# Binding the final strand of a TonB family protein: a design review

## The target and its site

The target is a TonB family protein from *Duganella vulcania*, and the chain used here may be only one domain of it. TonB proteins are best known for helping bacteria pass energy to transporters in the outer membrane. The binder is a 91-residue miniprotein. Everything said below about structure or binding was computed from predicted structures; none of it was measured.

Target sequence: MDTRACATPEYPPNAYRRGENGSVQLALLVGTDGRVIESKVQKSSGSNELDKAARKSLSQCKFKTTTGEAITEATWTSLTYVWTLD

Starting binder sequence: QKKRKIKQRMIIEFTFYDKNGKKYTRTVKLVRIRDEDDEDDEEEEEKMARQFQQQAQQAYEQLRQLLGGSNFDQLSFFKQLLDQFYNMFYR

The site centers on the target's last strand, Thr77 to Asp86. The binder's first strand was modelled alongside it, joined by backbone hydrogen bonds from binder residues Lys5, Lys7, Arg9, Ile11 and Glu13. The binder's second helix lay across a neighboring patch made of the target's Val30, Phe63, Lys64 and Ile71, and its end reached the target's loop from Cys6 to Tyr11. The site is therefore part exposed backbone, part greasy surface, with polar and charged groups around the rim.

Each round made one or two swaps in the parent sequence, meaning the best design so far.

## Where the first strand and second helix meet the target

The first round paired Ile12 to Val with Leu81 to Tyr. On the binder's first strand, Ile12 had only grazed the target's Ser78 and Leu79. On the second helix, Leu81 had packed against the target's Phe63 and Thr77. Within the binder, this pair of changes was predicted to increase affinity for the target, by a clear margin, and it became the new parent sequence. Val12 touched the target as lightly as before. Tyr81 kept its predecessor's packing and added a hydrogen bond to the target's Thr77. Tyrosine can offer both an aromatic face and a polar group, which may have helped, but the round cannot divide the gain between the two swaps.

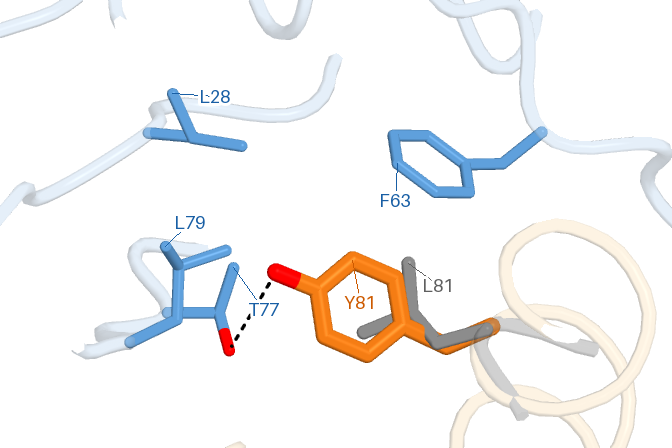
Leu81 to Tyr, with the old side chain in gray, the new one in orange and the target's Leu28, Phe63, Thr77 and Leu79 in blue. Throughout, dashed lines are the polar contacts of just the one model drawn; a bond that most other predictions lack is treated as absent in the text.

The next round combined Phe77 to Glu with Gln80 to Thr, both on the second helix. Phe77 had packed on the target's Val30 and Ile71, and Gln80 on its Lys64. The predicted outcome for engagement of the target was a large loss, so the parent sequence stayed as it was. The model no longer placed the binder with confidence, leaving no new contacts to read. A likely contributor is the negative charge of Glu77 beside two greasy target residues, though the shorter Thr80 came with it.

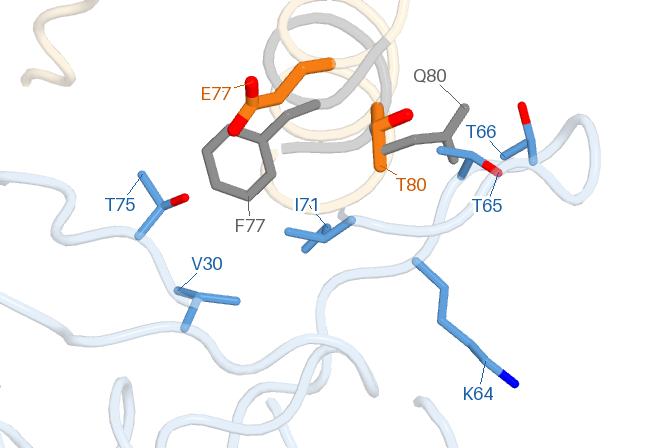
Phe77 to Glu and Gln80 to Thr, near the target's Val30, Lys64, Thr65, Thr66, Ile71 and Thr75.

Then came Val12 to Glu together with Phe89 to Val. Val12 still only grazed the target's Ser78 and Leu79, while Phe89, near the end of the second helix, packed on the target's Thr8 and Tyr81. With both swaps made, the binder was expected to bind the target much worse, and neither was kept. Again no reliable placement emerged. Val89 is smaller and has no aromatic ring to set against Tyr81, and Glu12 puts a charge near Leu79; either could have contributed.

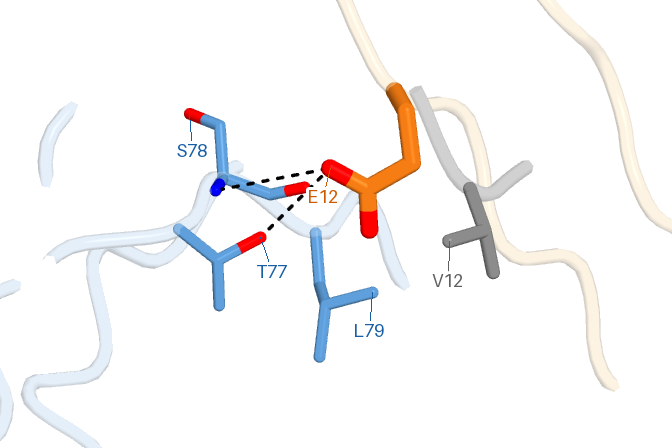
Val12 to Glu on the binder's first strand, beside the target's Thr77, Ser78 and Leu79.

## Arginines along the binder's strands

Arg9 to His was tried alone. Arg9 sat mid-strand, sharing a backbone hydrogen bond with the target's Val82 and packing on that same residue. In terms of predicted binding, the swap was neither a gain nor a loss relative to the parent sequence, which was left unchanged. His9 kept both contacts. The backbone bond does not depend on which side chain is present, and histidine evidently still covered Val82 in the model.

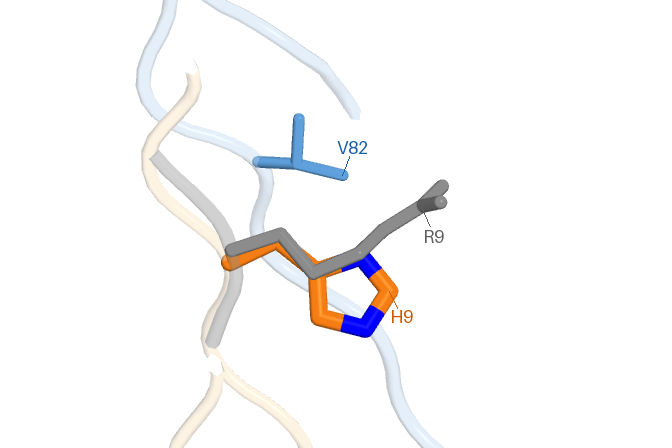
Arg9 to His, facing the target's Val82.

Arg34 to Lys followed, on the binder's second strand, where Arg34 had barely reached the target's Pro9. Carrying it, the binder was predicted to attach to the target with equal firmness, and the parent sequence was again retained. Lys34 had no steady contact with the target. Elsewhere, the binder's Asp73 came close to the target's Glu69, which has the same charge. Little was lost at position 34 because little had been there, and the positive charge was preserved.

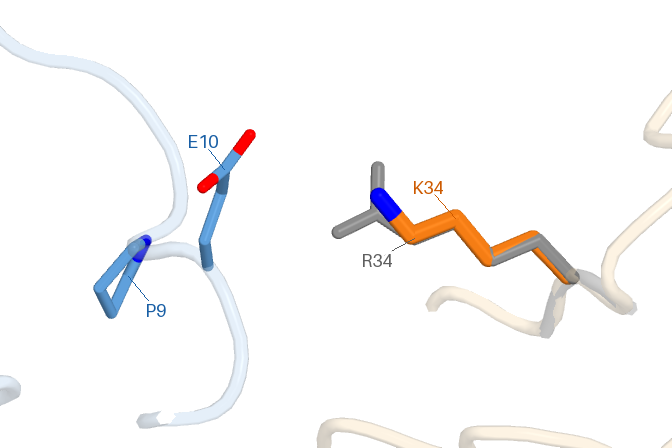
Arg34 to Lys, near the target's Pro9 and Glu10.

## The helix face over Phe63 and Lys64

Gln80 to Met returned to the second helix, where Gln80 packed on the target's Lys64. For this variant, predicted binding improved by a large margin, and Met80 joined the parent sequence. Met80 packed on Lys64 and on the target's Thr65 as well. Nearby, Val12 now packed on Leu79, Tyr81 reached Val30, and Met88 regained a backbone hydrogen bond with Thr8, all on the target, while Lys7 lost its packing on the target's Thr84. The swap stood alone, so the gain belongs to it. The likely reason is that a long, flexible, nonpolar side chain covers this surface better than a polar amide.

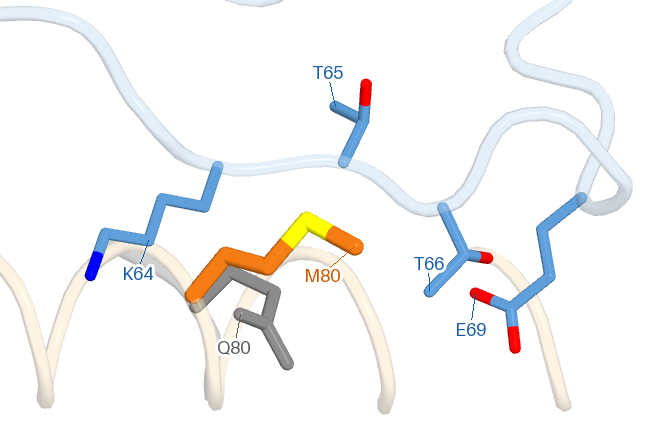
Gln80 to Met, over the target's Lys64, Thr65, Thr66 and Glu69.

Tyr81 to Met tested the neighboring position. Tyr81 was packing on the target's Val30, Phe63 and Thr77, with its hydrogen bond to Thr77. This change was not predicted to alter the binder's affinity for the target, and Tyr81 stayed in the parent sequence. Met81 held all three packing contacts but lost the hydrogen bond. That suggests nonpolar coverage matters more here than the polar contact, which now looks an unlikely sole source of the first round's gain.

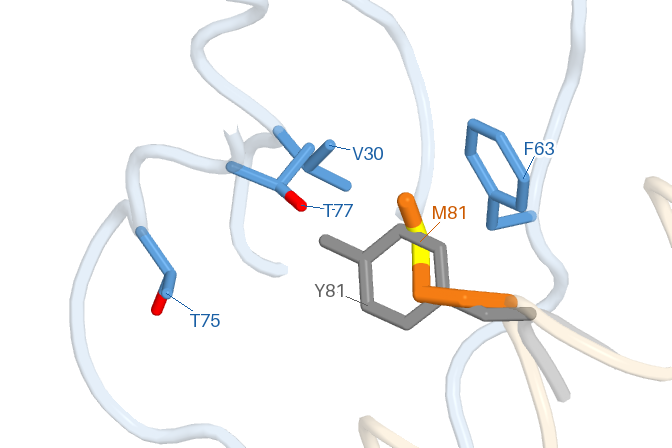
Tyr81 to Met, among the target's Val30, Phe63, Thr75 and Thr77.

Phe72 to Ile and Phe85 to His were made together. Phe72 packed on the target's Glu69 at one end of the helix, and Phe85 on the target's Phe63 farther along. The modelled outcome for engagement of the target was a severe loss, and both phenylalanines remained. No trustworthy placement was produced. Histidine is more polar than phenylalanine and so probably a poorer partner for Phe63, but the share owed to Ile72 is unknown.

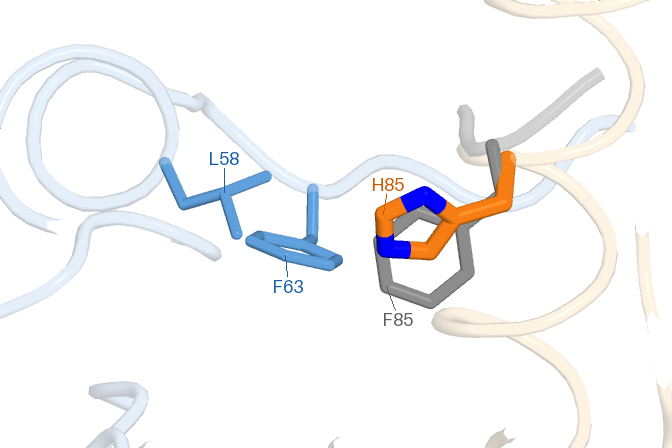
Phe85 to His, beside the target's Leu58 and Phe63.

Gln84 to Gly removed a side chain that had packed on the target's Cys6, Lys62 and Phe63. With it, the binder was predicted to bind the target worse, plainly though not drastically, and the swap was dropped. Gly84 only brushed Phe63. Met88 also lost its backbone hydrogen bond with the target's Thr8, and Arg32 its packing there. Glycine has no side chain to fill the space, the simplest explanation for the loss.

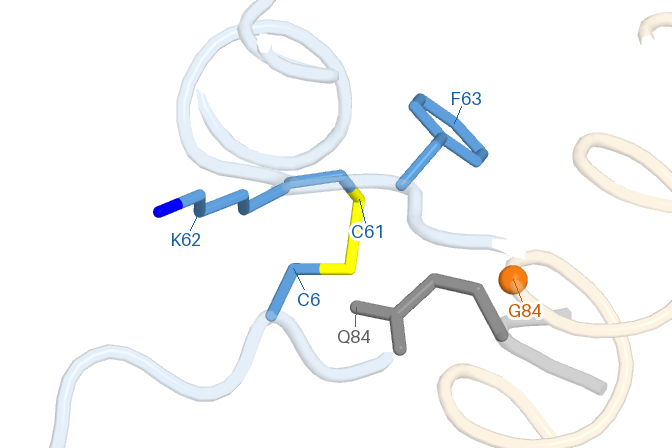
Gln84 to Gly, near the target's Cys6, Cys61, Lys62 and Phe63.

## The middle of the strand and the helix opposite

Gln8 to Arg was joined with Arg9 to Asn. Gln8's side chain made hydrogen bonds to the backbone of the target's Pro9 and to its Tyr81, and packed on Tyr81 and Trp83. Arg9 had its backbone bond and packing at Val82. In terms of predicted binding, the pair was a long step backward from the parent sequence, which did not change. The binder shifted in the model: Arg8 barely met the target's Thr8, Asn9 merely grazed Tyr81 and Thr84, and Lys5 lost its backbone bond with the target's Asp86. Arginine is longer than glutamine and charged, so it may not fit the same polar niche, but the two swaps cannot be separated.

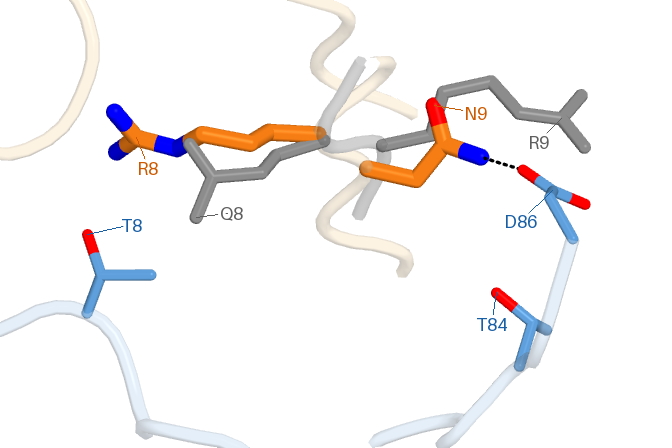
Gln8 to Arg and Arg9 to Asn, with the old binder laid onto the new pose and the target's Thr8, Thr84 and Asp86 drawn.

Gln8 to Tyr came with Arg34 to His. Gln8 had the contacts just described, and Arg34 only skimmed the target's Pro9 and Glu10. Carrying both, the binder was predicted to attach to the target far less firmly, and neither was adopted. Tyr8 packed on the target's Thr8 but made neither of glutamine's hydrogen bonds, and His34 found no steady contact. The lost polar contacts are a plausible cause, especially as Arg34 had done so little, though His34 was never tested alone.

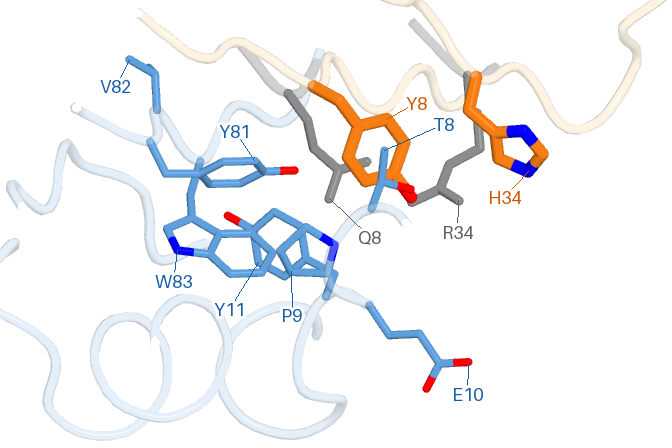
Gln8 to Tyr and Arg34 to His, around the target's Thr8, Pro9, Glu10, Tyr11, Tyr81, Val82 and Trp83.

Tyr81 to Leu and Gln84 to Tyr revisited the helix. Tyr81 covered the target's Val30, Phe63 and Thr77 and bonded to Thr77; Gln84 packed on Cys6, Lys62 and Phe63. For this double variant, predicted binding deteriorated sharply, and the parent sequence held. Leu81 lost Val30, and Tyr84 lost Cys6. Losing the bond to Thr77 is a weak explanation, since Met81 had lost it at no predicted cost. The bulkier Tyr84 may have fitted poorly, but the pairing leaves that open.

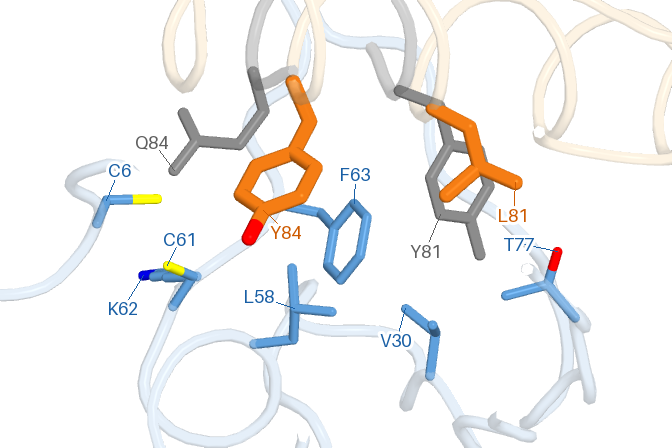
Tyr81 to Leu and Gln84 to Tyr, near the target's Cys6, Val30, Leu58, Cys61, Lys62, Phe63 and Thr77.

Arg9 to Leu and Ile11 to Trp were placed two apart on the first strand. Arg9 bonded through its backbone to the target's Val82 and packed on it; Ile11 did the same at Thr80. Together these changes were predicted to decrease the binder's affinity for the target greatly, and they were not carried forward. Both residues kept their contacts, and Trp11 even added packing on Val82. But Ile6 lost its packing on the target's Tyr11, and Gln8 its packing on Tyr81 and Trp83. Tryptophan's bulk may have disturbed these neighbors; the contacts do not fully account for so large a drop.

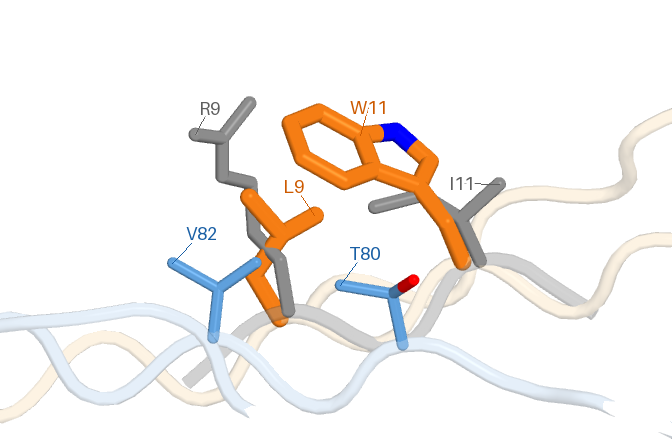
Arg9 to Leu and Ile11 to Trp, along the target's Thr80 and Val82.

Phe72 to Met and Phe77 to Leu altered two helix phenylalanines at once. Phe72 packed on the target's Glu69 and Phe77 on its Ile71. The predicted outcome for engagement of the target was again a large loss, and the parent sequence kept both rings. Met72 had no steady contact. Leu77 packed on Val30, Thr75 and Thr77 but no longer on Ile71, while far off, Arg4 lost its hydrogen bond to the backbone of the target's Tyr16. Losing two broad aromatic surfaces is a reasonable suspect, without showing which mattered more.

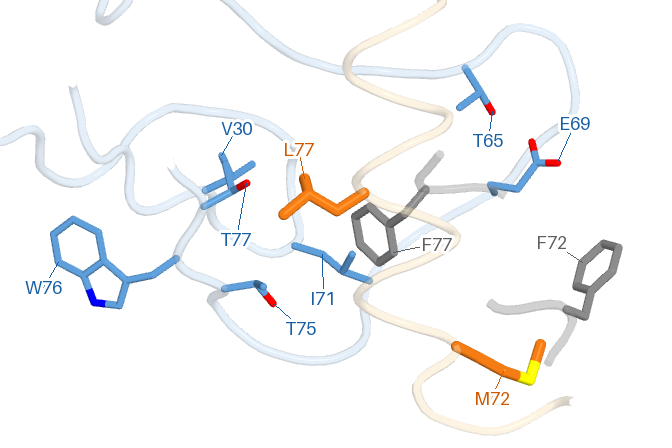
Phe72 to Met and Phe77 to Leu, near the target's Val30, Thr65, Glu69, Ile71, Thr75, Trp76 and Thr77.

## The two ends of the first strand

Glu13 to Asn changed the strand's far end, where Glu13 shared a backbone hydrogen bond with the target's Ser78. If made, this swap was expected to leave the binder binding the target equally well, and Glu13 was kept. Asn13 barely touched Ser78 and the backbone bond was gone. The strand's other pairings probably made up for one loose end.

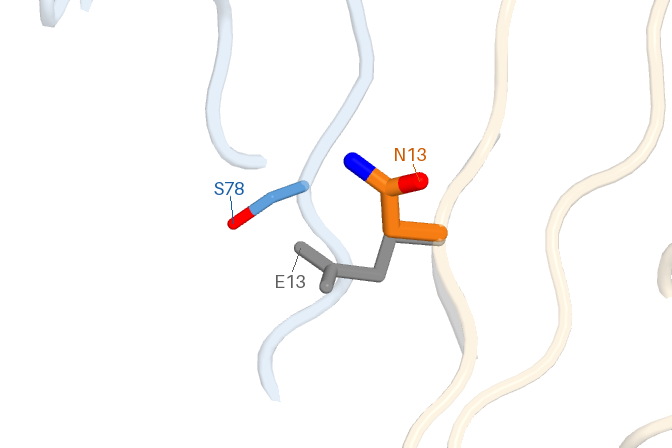
Glu13 to Asn, beside the target's Ser78.

Arg4 to Pro changed the opposite end. Arg4's side chain made a hydrogen bond to the backbone of the target's Tyr16 and packed on Tyr16 and Leu85. In terms of predicted binding, the swap was a major step backward from the parent sequence, and it was set aside. Pro4 only grazed Tyr16 and Asp86, and Glu36 lost its hydrogen bond to Tyr16. Proline is short and uncharged, and could not replace arginine's reach.

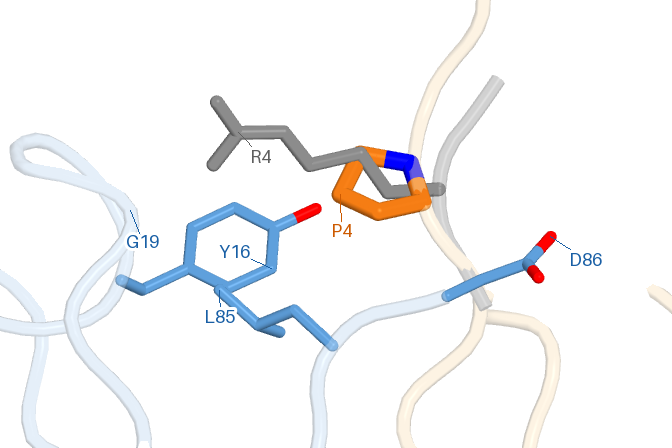
Arg4 to Pro, near the target's Tyr16, Gly19, Leu85 and Asp86.

Arg4 to Gln was then combined with Glu13 to Arg. Arg4 held the same contacts at Tyr16 and Leu85, and Glu13 its backbone bond with Ser78. Carrying both, the binder was predicted to attach to the target much less firmly, and the parent sequence stood. Gln4 still formed a hydrogen bond to Tyr16 and packed on Leu85, but no longer packed on Tyr16; Arg13 barely touched Ser78. Asn13 had lost the same backbone bond without predicted harm, so that loss alone is a poor explanation. Gln4's shorter, uncharged side chain may have mattered, as may the reversed charge at position 13.

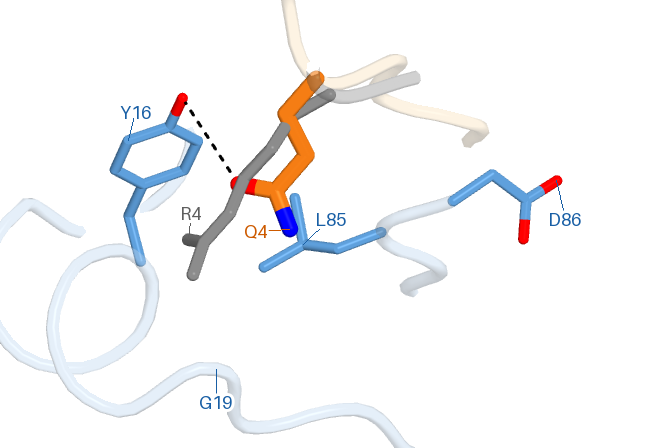
Arg4 to Gln, near the target's Tyr16, Gly19, Leu85 and Asp86.

## The design that remained

The best design overall was the parent sequence from the Gln80 to Met round. It differed from the start by Ile12 to Val, Gln80 to Met and Leu81 to Tyr, and was predicted to bind far better than the start, with a confidently modelled interface.

Final binder sequence: QKKRKIKQRMIVEFTFYDKNGKKYTRTVKLVRIRDEDDEDDEEEEEKMARQFQQQAQQAYEQLRQLLGGSNFDQLSFFKMYLDQFYNMFYR

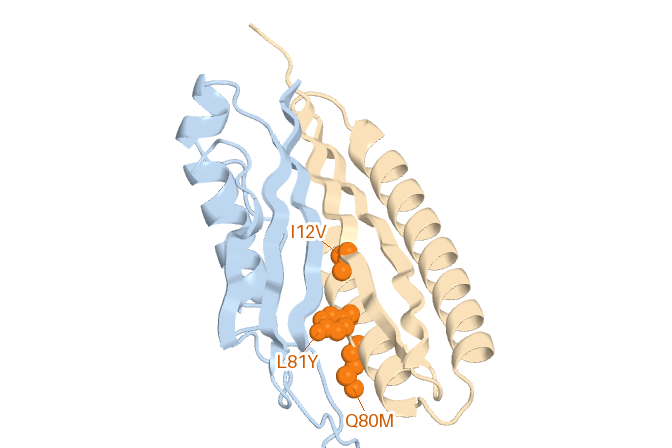
The whole final complex, with the target in pale blue, the binder in pale orange and the side chains that differ from the start as orange spheres.

## What this target wants from a binder

The predictions favor a binder strand paired with the target's last strand and a helix laying nonpolar side chains over Phe63, Lys64 and their neighbors.

On the helix, the clearest lesson is position 80, where methionine alone brought a large predicted gain over glutamine. Position 81 wants nonpolar reach, and tyrosine and methionine served equally. Position 84 needs a side chain: glycine alone was predicted to weaken binding, and tyrosine did badly in a pair. Phenylalanine is the safer choice at 72, 77, 85 and 89, although each was changed only alongside another residue, so their separate worth is unproven. A charge at position 77 looks particularly risky.

On the strand, Arg4 appears important: proline alone was predicted to be very costly, and glutamine fell in a pair. Gln8 suits its polar surroundings, and both replacements failed in pairs. Position 9 accepted histidine, but asparagine and leucine appeared only in losing pairs. Isoleucine is the prudent choice at 11, and a small nonpolar residue at 12, with the evidence against tryptophan and glutamate there also coming from pairs. Glu13 to Asn and Arg34 to Lys were both tolerated, so these edges offer some freedom, though not necessarily for a positive charge at 13.

Lys5, Ile6, Lys7, Met10 and Met88 also lined the modelled interface but were never changed. Their contacts argue for keeping them, while their actual importance remains untested.